User: The target is the FAD assembly factor SdhE from Alphaproteobacteria: MTGDAELETRRKRLLYRSVYRGNKENDILLGQFARAHIAEFGIAELDQYERLLDTGDNEIFDWITGKVEVPTEADTPVLRKLLAFRVRF

The starting design is a 92-residue minibinder: GPPSSSLDLKLRIYDAKTKKLLAEEEFDINPSDESVLDVIDDIIKSALKISPKIIVEEYLTNKSSGRSYRKYQEYKNEGGKIELVGQKLVPV

In silico complex, binder last:
Amino acid sequence: MTGDAELETRRKRLLYRSVYRGNKENDILLGQFARAHIAEFGIAELDQYERLLDTGDNEIFDWITGKVEVPTEADTPVLRKLLAFRVRF
Amino acid sequence: GPPSSSLDLKLRIYDAKTKKLLAEEEFDINPSDESVLDVIDDIIKSALKISPKIIVEEYLTNKSSGRSYRKYQEYKNEGGKIELVGQKLVPV
């Protein structure tokens, strides 16, 4: 399996995790974000995104709404893209 | 960590104009089997061969909480290209 094939497999897995979070709001937000951006993610961005997806849904929601400041260890370029992403409702 | 919950998915696909049911399938969504996305994509592609614009309803039940919710997506086939247009029946 080539390195490109491994990236595509990883992108598909992370897309699946994005679309099916298990609640309506995060399914829509993370699903739309991943469909818009995941094809352009290389290894570094996929690492950042996977860590983000390992984060609990309430915590992500609190960051997006500005209720809680993003801690330094979670403050990545991919998270900043998510915070700037405009969900279409 | 990865999502800890499995979901039950009931998928229904309707012609956007006539509201006729075009397809209905059930899936077990679990963290270890992402191949379900490929199956769903194939069902959407097949429905778009029948109708130029479709509404996809996903009725999801979170198995650990027992809570259910619905998602709606609208797709069209434009010039042979499948295009997610949005969710005109829910917040888009």

Where does it sit?

Reply: Its strands and first helix cover the target's helical Lys12, Arg13 and Tyr16, the loop from Tyr20 to Asn23, and Lys24 and Asp27 beyond. None of these binders has been made or tested, so every structure and binding effect is a prediction.

User: Binder Ile29, on a strand, contacts target Tyr16 and Tyr20; binder Leu37, on the helix, contacts target Leu15 and Tyr16. Is isoleucine 29 to leucine with leucine 37 to tyrosine deleterious to binding?

Reply: Yes, it is predicted to be strongly deleterious. The mutant has no reliable placement on the target, and neither edit can be singled out.

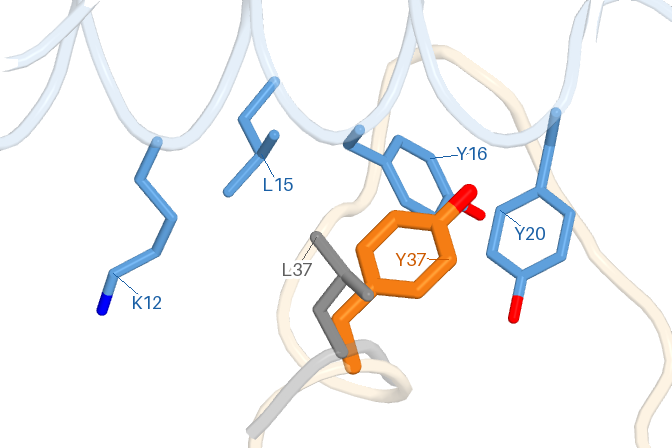
Leucine 37 to tyrosine near target Leu15 and Tyr16, with the old side chain gray, the new one orange and target residues blue. Throughout, dashed lines are the polar contacts of just the one model drawn; only those that persist from model to model count as bonds in the text.

User: Binder Glu34 lies against target Arg13 and Tyr16. Binder Tyr69 covers target Gly22 to Lys24 and hydrogen-bonds to Asp27 and the Asn23 backbone, while binder Arg70 grazes target Lys24. Tell me whether glutamate 34 to alanine, tyrosine 69 to leucine and arginine 70 to tyrosine affect binding.

Reply: They seem to: predicted binding weakens sharply, leaving no dependable complex. Leucine cannot make the tyrosine's hydrogen bonds, which may contribute.

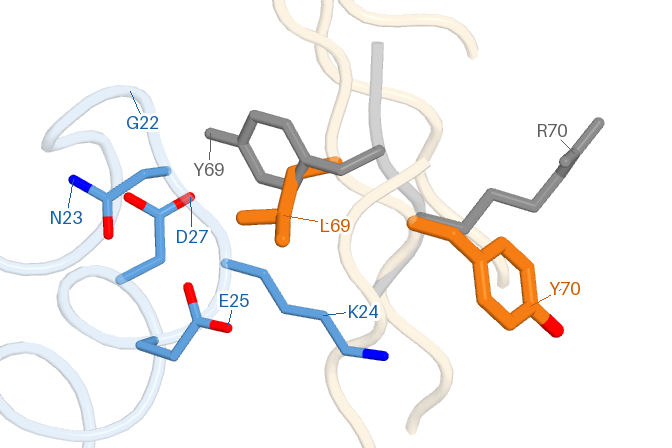
Tyrosine 69 to leucine and arginine 70 to tyrosine near target Asn23, Lys24 and Asp27.

User: On the binder's strands, Leu9 brushes target Tyr20 and Leu60 rests on it. Up, down or flat for leucine 9 to phenylalanine with leucine 60 to phenylalanine?

Reply: Far down, by prediction, with the docking uncertain. Adding both rings may crowd target Tyr20.

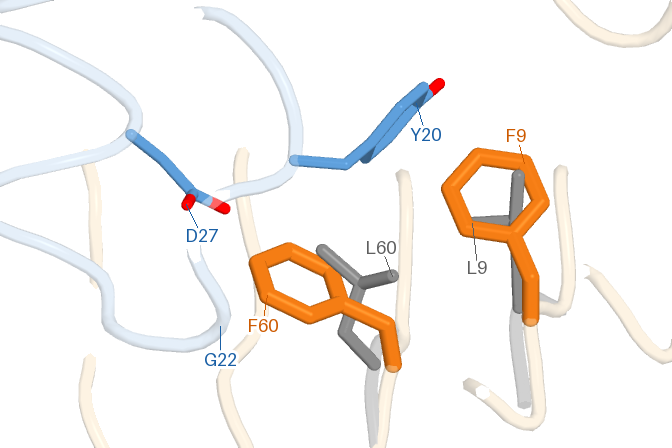
Leucines 9 and 60 to phenylalanine near target Tyr20.

User: Suppose leucine 9 to isoleucine were present, with valine 92 to alanine at the binder's tip, which has no stable target contact. Would it be a poorer binder?

Reply: Yes, a poorer one is predicted. Binder Ile9 now sits against target Tyr20, but binder Asp33 loses its backbone hydrogen bond to target Tyr16. These contacts don't clearly explain the decline.

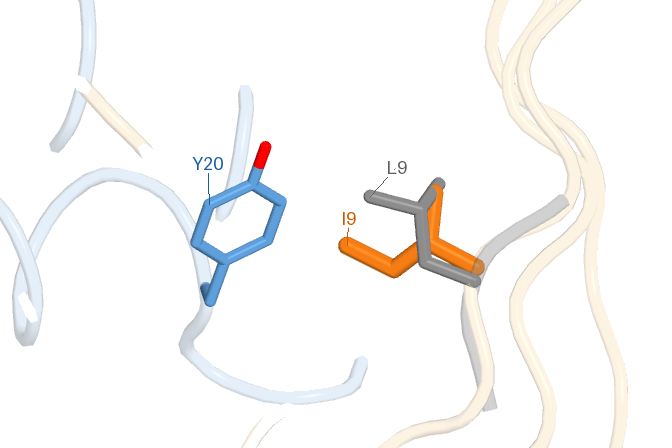
Leucine 9 to isoleucine beside target Tyr20.

User: Binder Gly1 skims target Asp54. Is glycine 1 to histidine deleterious together with glutamate 34 to isoleucine, beside target Arg13 and Tyr16?

Reply: No, the prediction is neutral. Binder His1 still only skims, and Ile34 keeps the old contacts and adds target Lys12. Elsewhere, binder Leu84 reaches target Gln32 and Arg88. Position 34 apparently can do without its charge here.

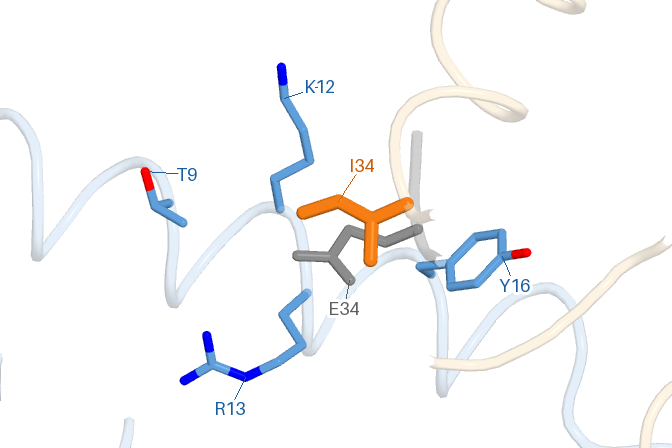
Glutamate 34 to isoleucine among target Lys12, Arg13 and Tyr16.

User: The backbone of binder Asp33 hydrogen-bonds to target Tyr16, and binder Glu58 touches and hydrogen-bonds to target Tyr20. Tell me whether aspartate 33 to tyrosine, glutamate 34 to valine and glutamate 58 to valine affect binding.

Reply: They seem to: modelled binding weakens greatly, and no convincing complex forms. Losing the hydrogen bond to target Tyr20 is one possible cause.

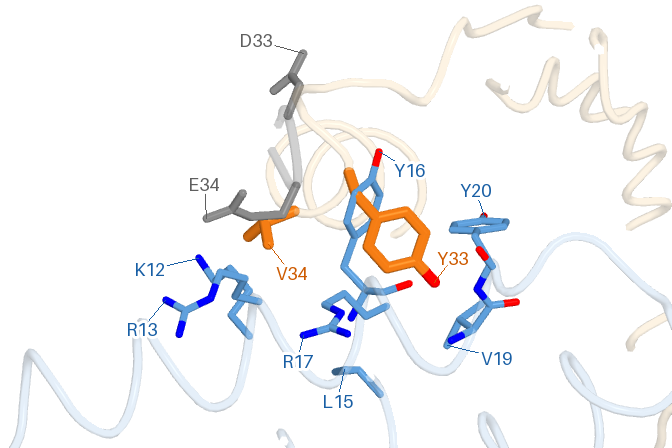
Aspartate 33 to tyrosine and glutamate 34 to valine near target Arg13 and Tyr16.

User: Binder Ile40, on the helix, just reaches target Tyr20. Up, down or flat for isoleucine 40 to valine with glutamate 34 to arginine?

Reply: Steeply down in the prediction, with no trustworthy placement. Arginine would face target Lys12 and Arg13, so repulsion is plausible.

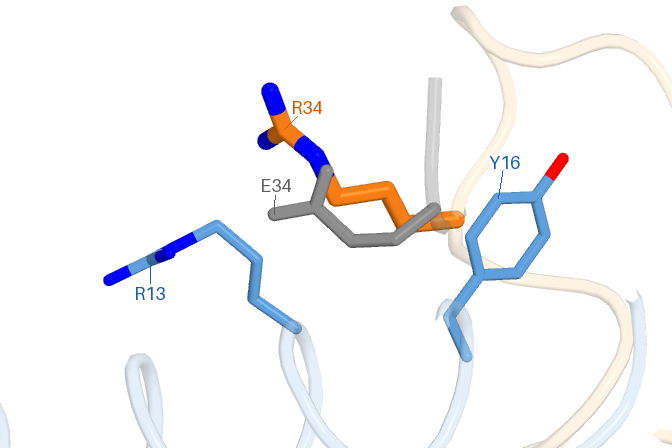
Glutamate 34 to arginine near target Arg13 and Tyr16.

User: Binder Val36 lightly touches target Tyr16, as binder Asn62 does target Gly22. Suppose valine 36 to isoleucine and asparagine 62 to phenylalanine accompanied glutamate 34 to arginine. Would it bind more poorly?

Reply: Yes, much more poorly, as computed, and the complex is unresolved. The shared arginine is suspect, though not isolated.

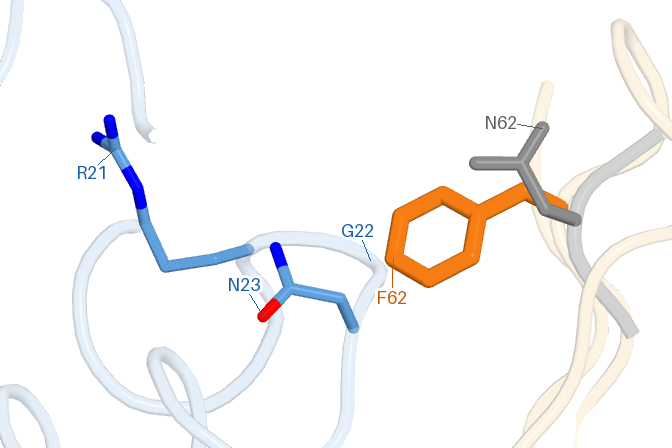
Asparagine 62 to phenylalanine near target Arg21, Gly22 and Asn23.

User: Is leucine 37 to tyrosine alone deleterious, where the leucine meets target Leu15 and Tyr16?

Reply: Yes, severely so in the prediction, with no reliable docking. The larger, more polar side chain seems poorly accommodated in the starting design, which remains the best design so far.

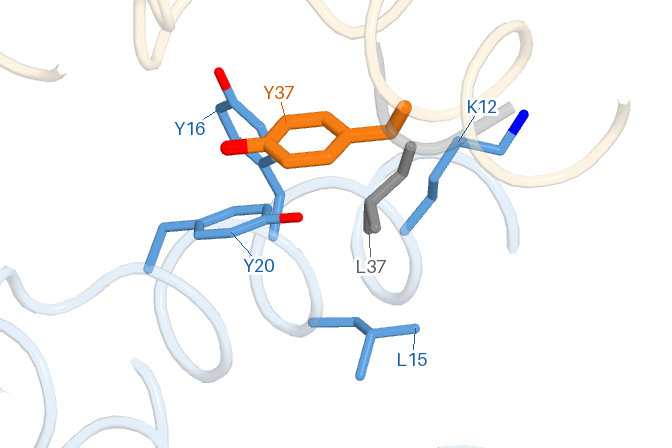
Leucine 37 to tyrosine near target Leu15, Tyr16 and Tyr20.

User: Binder Asp38 forms a salt bridge with target Lys12. Tell me whether aspartate 38 to tryptophan affects binding alongside tyrosine 69 to tryptophan, over the target's loop.

Reply: It seems to: predicted binding collapses, and the placement is doubtful. The edits remove a charge pair and a hydrogen-bonding hydroxyl, and either could matter.

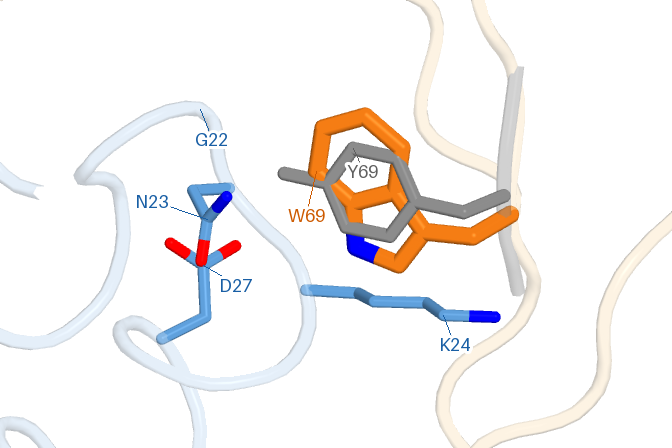
Tyrosine 69 to tryptophan near target Asn23, Lys24 and Asp27.

User: Up, down or flat for glutamate 34 to leucine, by target Arg13 and Tyr16, with leucine 60 to tyrosine, on target Tyr20?

Reply: Flat, by prediction. Binder Leu34 adds target Lys12, and binder Tyr60 keeps target Tyr20. The binder shifts, so its Ser4, Ser5 and Leu7 meet target Tyr16 while its Ile29 leaves target Tyr20. Gains and losses may cancel, and a ring at 60 can evidently fit.

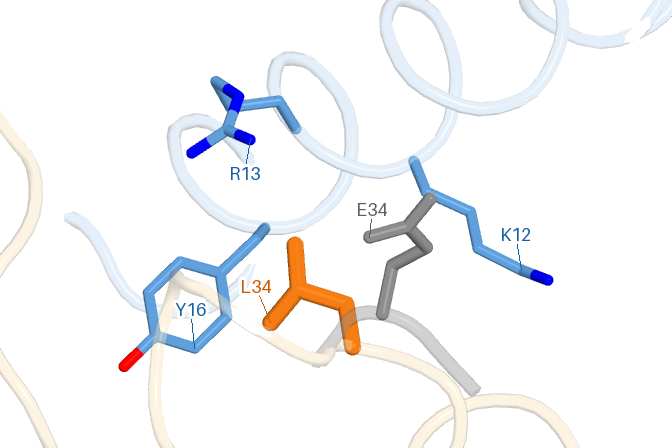
Glutamate 34 to leucine among target Lys12, Arg13 and Tyr16.

User: Binder Lys71, on a strand, salt-bridges to target Asp27 and hydrogen-bonds to the target's Val19 backbone. Suppose lysine 71 to leucine were present. Would it be a poorer binder?

Reply: Yes, a far poorer one is expected, with no credible complex. Leucine can make neither interaction, suggesting that the lysine's charged tip anchors the binder.

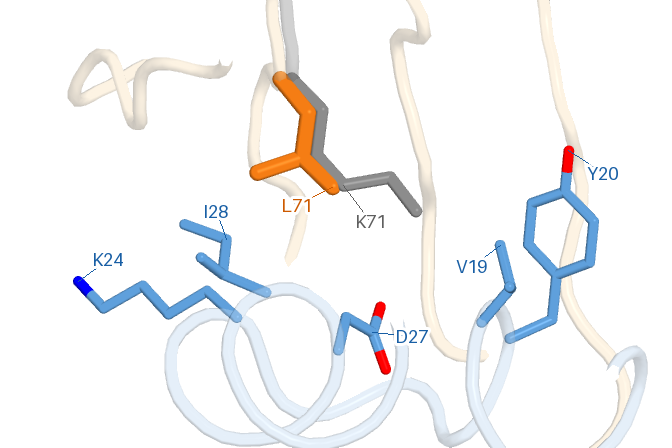
Lysine 71 to leucine near target Val19 and Asp27.

User: Is leucine 37 to valine, by target Tyr16, deleterious with glutamate 58 to arginine, by target Tyr20?

Reply: Yes, heavily so in the model, and the docking is unreliable. Valine has less reach, and arginine reverses the charge of a hydrogen-bond acceptor; either might be responsible.

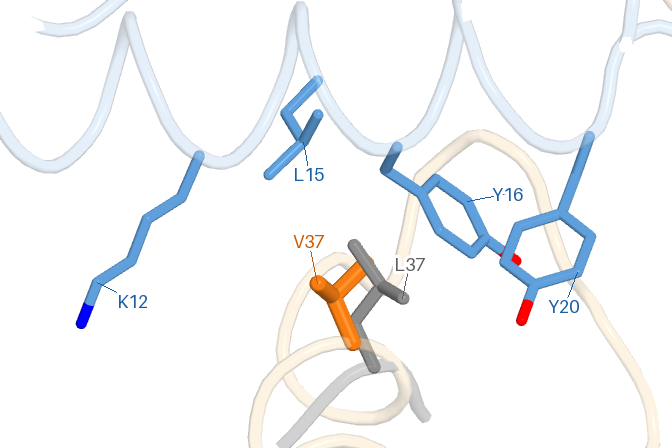
Leucine 37 to valine near target Leu15 and Tyr16.

User: Tell me whether isoleucine 40 to leucine, glutamate 58 to isoleucine and leucine 60 to phenylalanine, all around target Tyr20, affect binding.

Reply: They seem to: predicted binding weakens drastically, without a settled placement. Perhaps nonpolar side chains cannot substitute for a partner to the target tyrosine's hydroxyl.

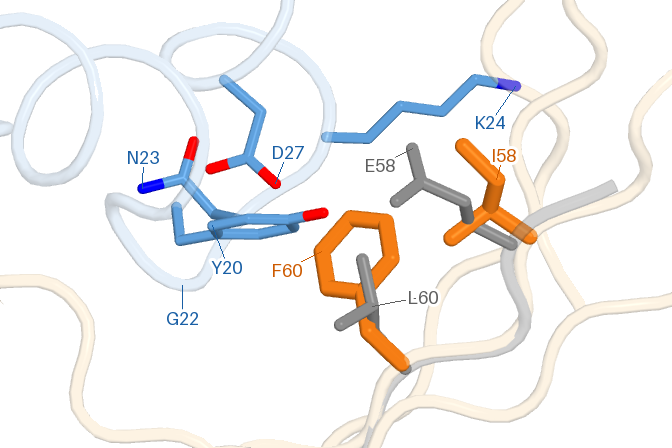
Leucine 60 to phenylalanine and glutamate 58 to isoleucine near target Tyr20.

User: Binder Ile29 contacts target Tyr16 and Tyr20, while binder Ser32 and Gln73 have no lasting target contact. Up, down or flat for isoleucine 29 to leucine, serine 32 to asparagine and glutamine 73 to asparagine?

Reply: Up, by prediction, making this the best design so far, with all three edits carried forward. Binder Leu29 touches only target Tyr20, and the asparagines make no steady contact. Binder Val36 gains target Tyr16 and binder Glu34 gains target Lys12, though binder Asp33 loses its hydrogen bond. The helix may sit better, but no single edit earns the credit.

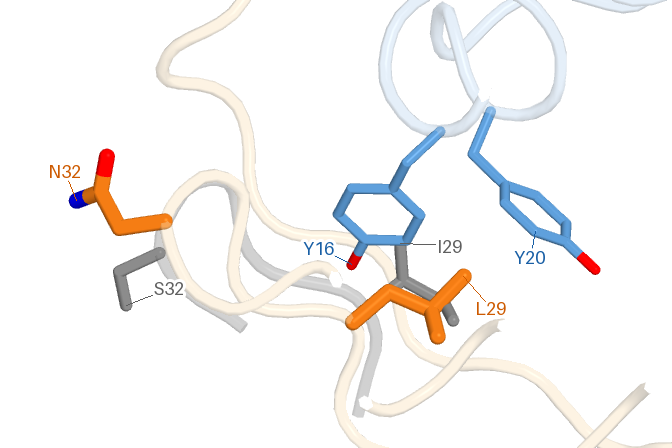
Isoleucine 29 to leucine and serine 32 to asparagine, with target Tyr16 and Tyr20.

User: Binder Tyr69 still bonds to target Asn23 and Asp27, and binder Gly86 has no regular contact. Suppose tyrosine 69 to aspartate and glycine 86 to threonine were present. Would it bind more poorly?

Reply: Yes, predicted binding falls below the best design so far. Binder Thr86 reaches target Phe89, but binder Asp69 retains only target Lys24. Binder Asn62 and Lys71 also lose hydrogen bonds to the target's backbone. Aspartate is probably too short to span the loop, and may repel target Asp27.

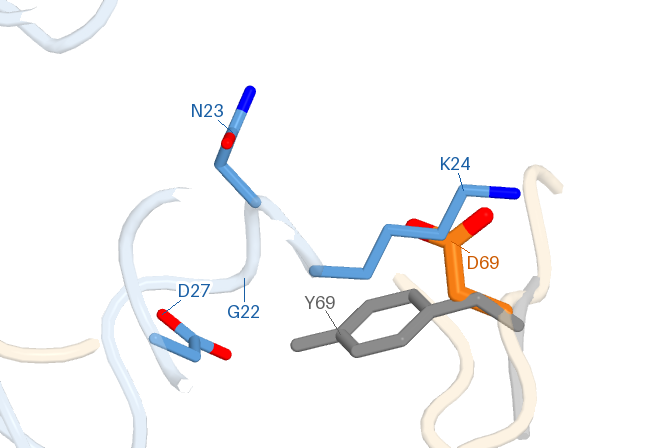
Tyrosine 69 to aspartate near target Lys24 and Asp27.

User: Binder Leu9 grazes target Tyr20, binder Glu58 bonds to it, and binder Asp33 now just brushes target Tyr16. Are leucine 9 to tyrosine, aspartate 33 to arginine and glutamate 58 to methionine deleterious?

Reply: Yes, very, in the prediction, with no dependable complex. Every mutant replacing binder Glu58 fares this way, which suggests it matters, although each carries other edits.

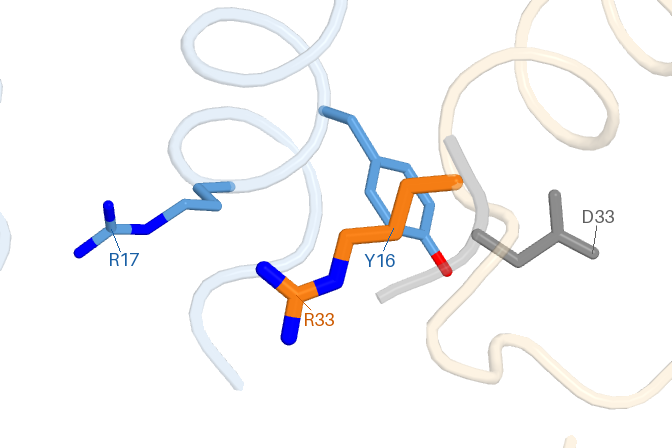
Aspartate 33 to arginine near target Tyr16 and Arg17.

User: Neither binder Ser6, in a loop, nor Lys76, on a strand, holds a target contact. Tell me whether serine 6 to glycine and lysine 76 to valine affect binding.

Reply: They seem to: predicted binding improves, and both carry forward in the best design so far. Neither new residue engages the target. Binder Gly1 gains a backbone hydrogen bond with target Arg17, binder Pro2 meets target Tyr16, and binder Tyr69 replaces Asn62 in bonding to target Gly22. The effect looks indirect: glycine may free the binder's tail, or valine may steady its strand.

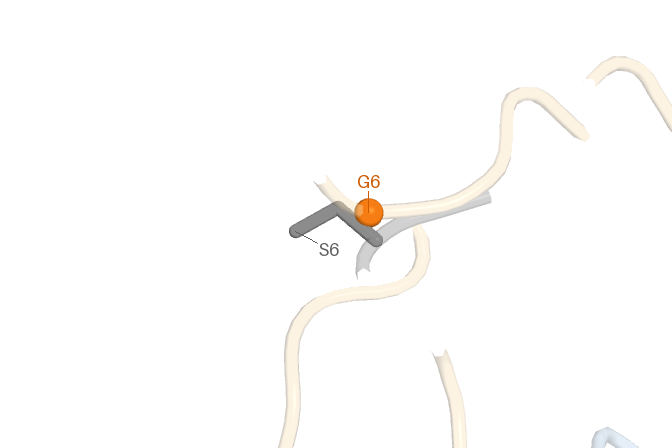
Serine 6 to glycine, with no target residue close enough to draw.

User: Binder Leu37 still contacts target Leu15 and Tyr16. Up, down or flat for leucine 37 to tyrosine on this design?

Reply: Up, by prediction, and the edit is kept. Binder Tyr37 lies against target Tyr16, Arg17 and Tyr20. Binder Glu34 gains a salt bridge to target Arg17, and binder Asp38 one to target Arg13, while binder Pro2 and Asn30 release target Tyr16. The same edit is harmful in the starting design, so the intervening edits presumably let the ring settle. Leucine at 29 alone is insufficient, as the first mutant shows.

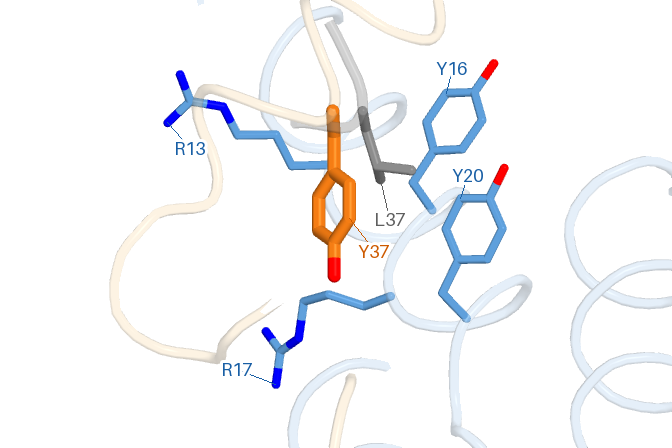
Leucine 37 to tyrosine among target Tyr16, Arg17 and Tyr20.

User: Which design is best overall?

Reply: That last mutant, with a confidently modelled interface and far better predicted binding than the start: GPPSSGLDLKLRIYDAKTKKLLAEEEFDLNPNDESVYDVIDDIIKSALKISPKIIVEEYLTNKSSGRSYRKYNEYVNEGGKIELVGQKLVPV

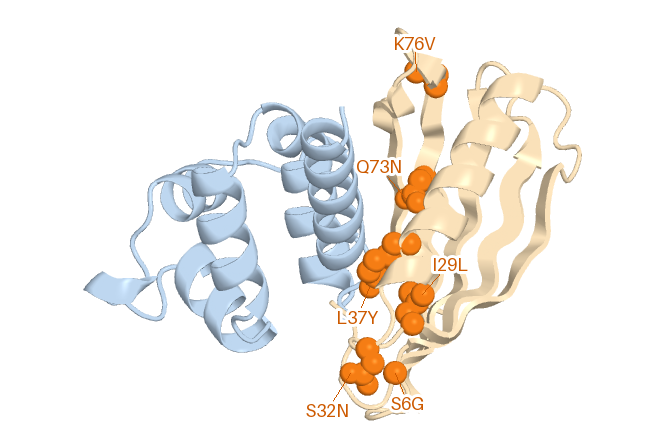
The final complex, with the target pale blue, the binder pale orange and side chains differing from the start as orange spheres.

User: What does this target want from a binder?

Reply: The predictions favor leucines at binder positions 7, 9, 29 and 60 around target Tyr20, with binder Glu58 hydrogen-bonding to it. They favor tyrosine at 69 across the target's loop, and lysine at 71 for target Asp27 and the Val19 backbone. On the binder's helix, acidic residues at 34 and 38 complement target Lys12, Arg13 and Arg17, though isoleucine or leucine at 34 is tolerated in the starting design. Tyrosine at 37 suits target Tyr16, Arg17 and Tyr20, but only with the supporting edits, most of which make no steady target contact.

They argue against a nonpolar residue at 71 and, less certainly because those edits never come alone, against replacing binder Tyr69 or Glu58 or putting arginine at 34.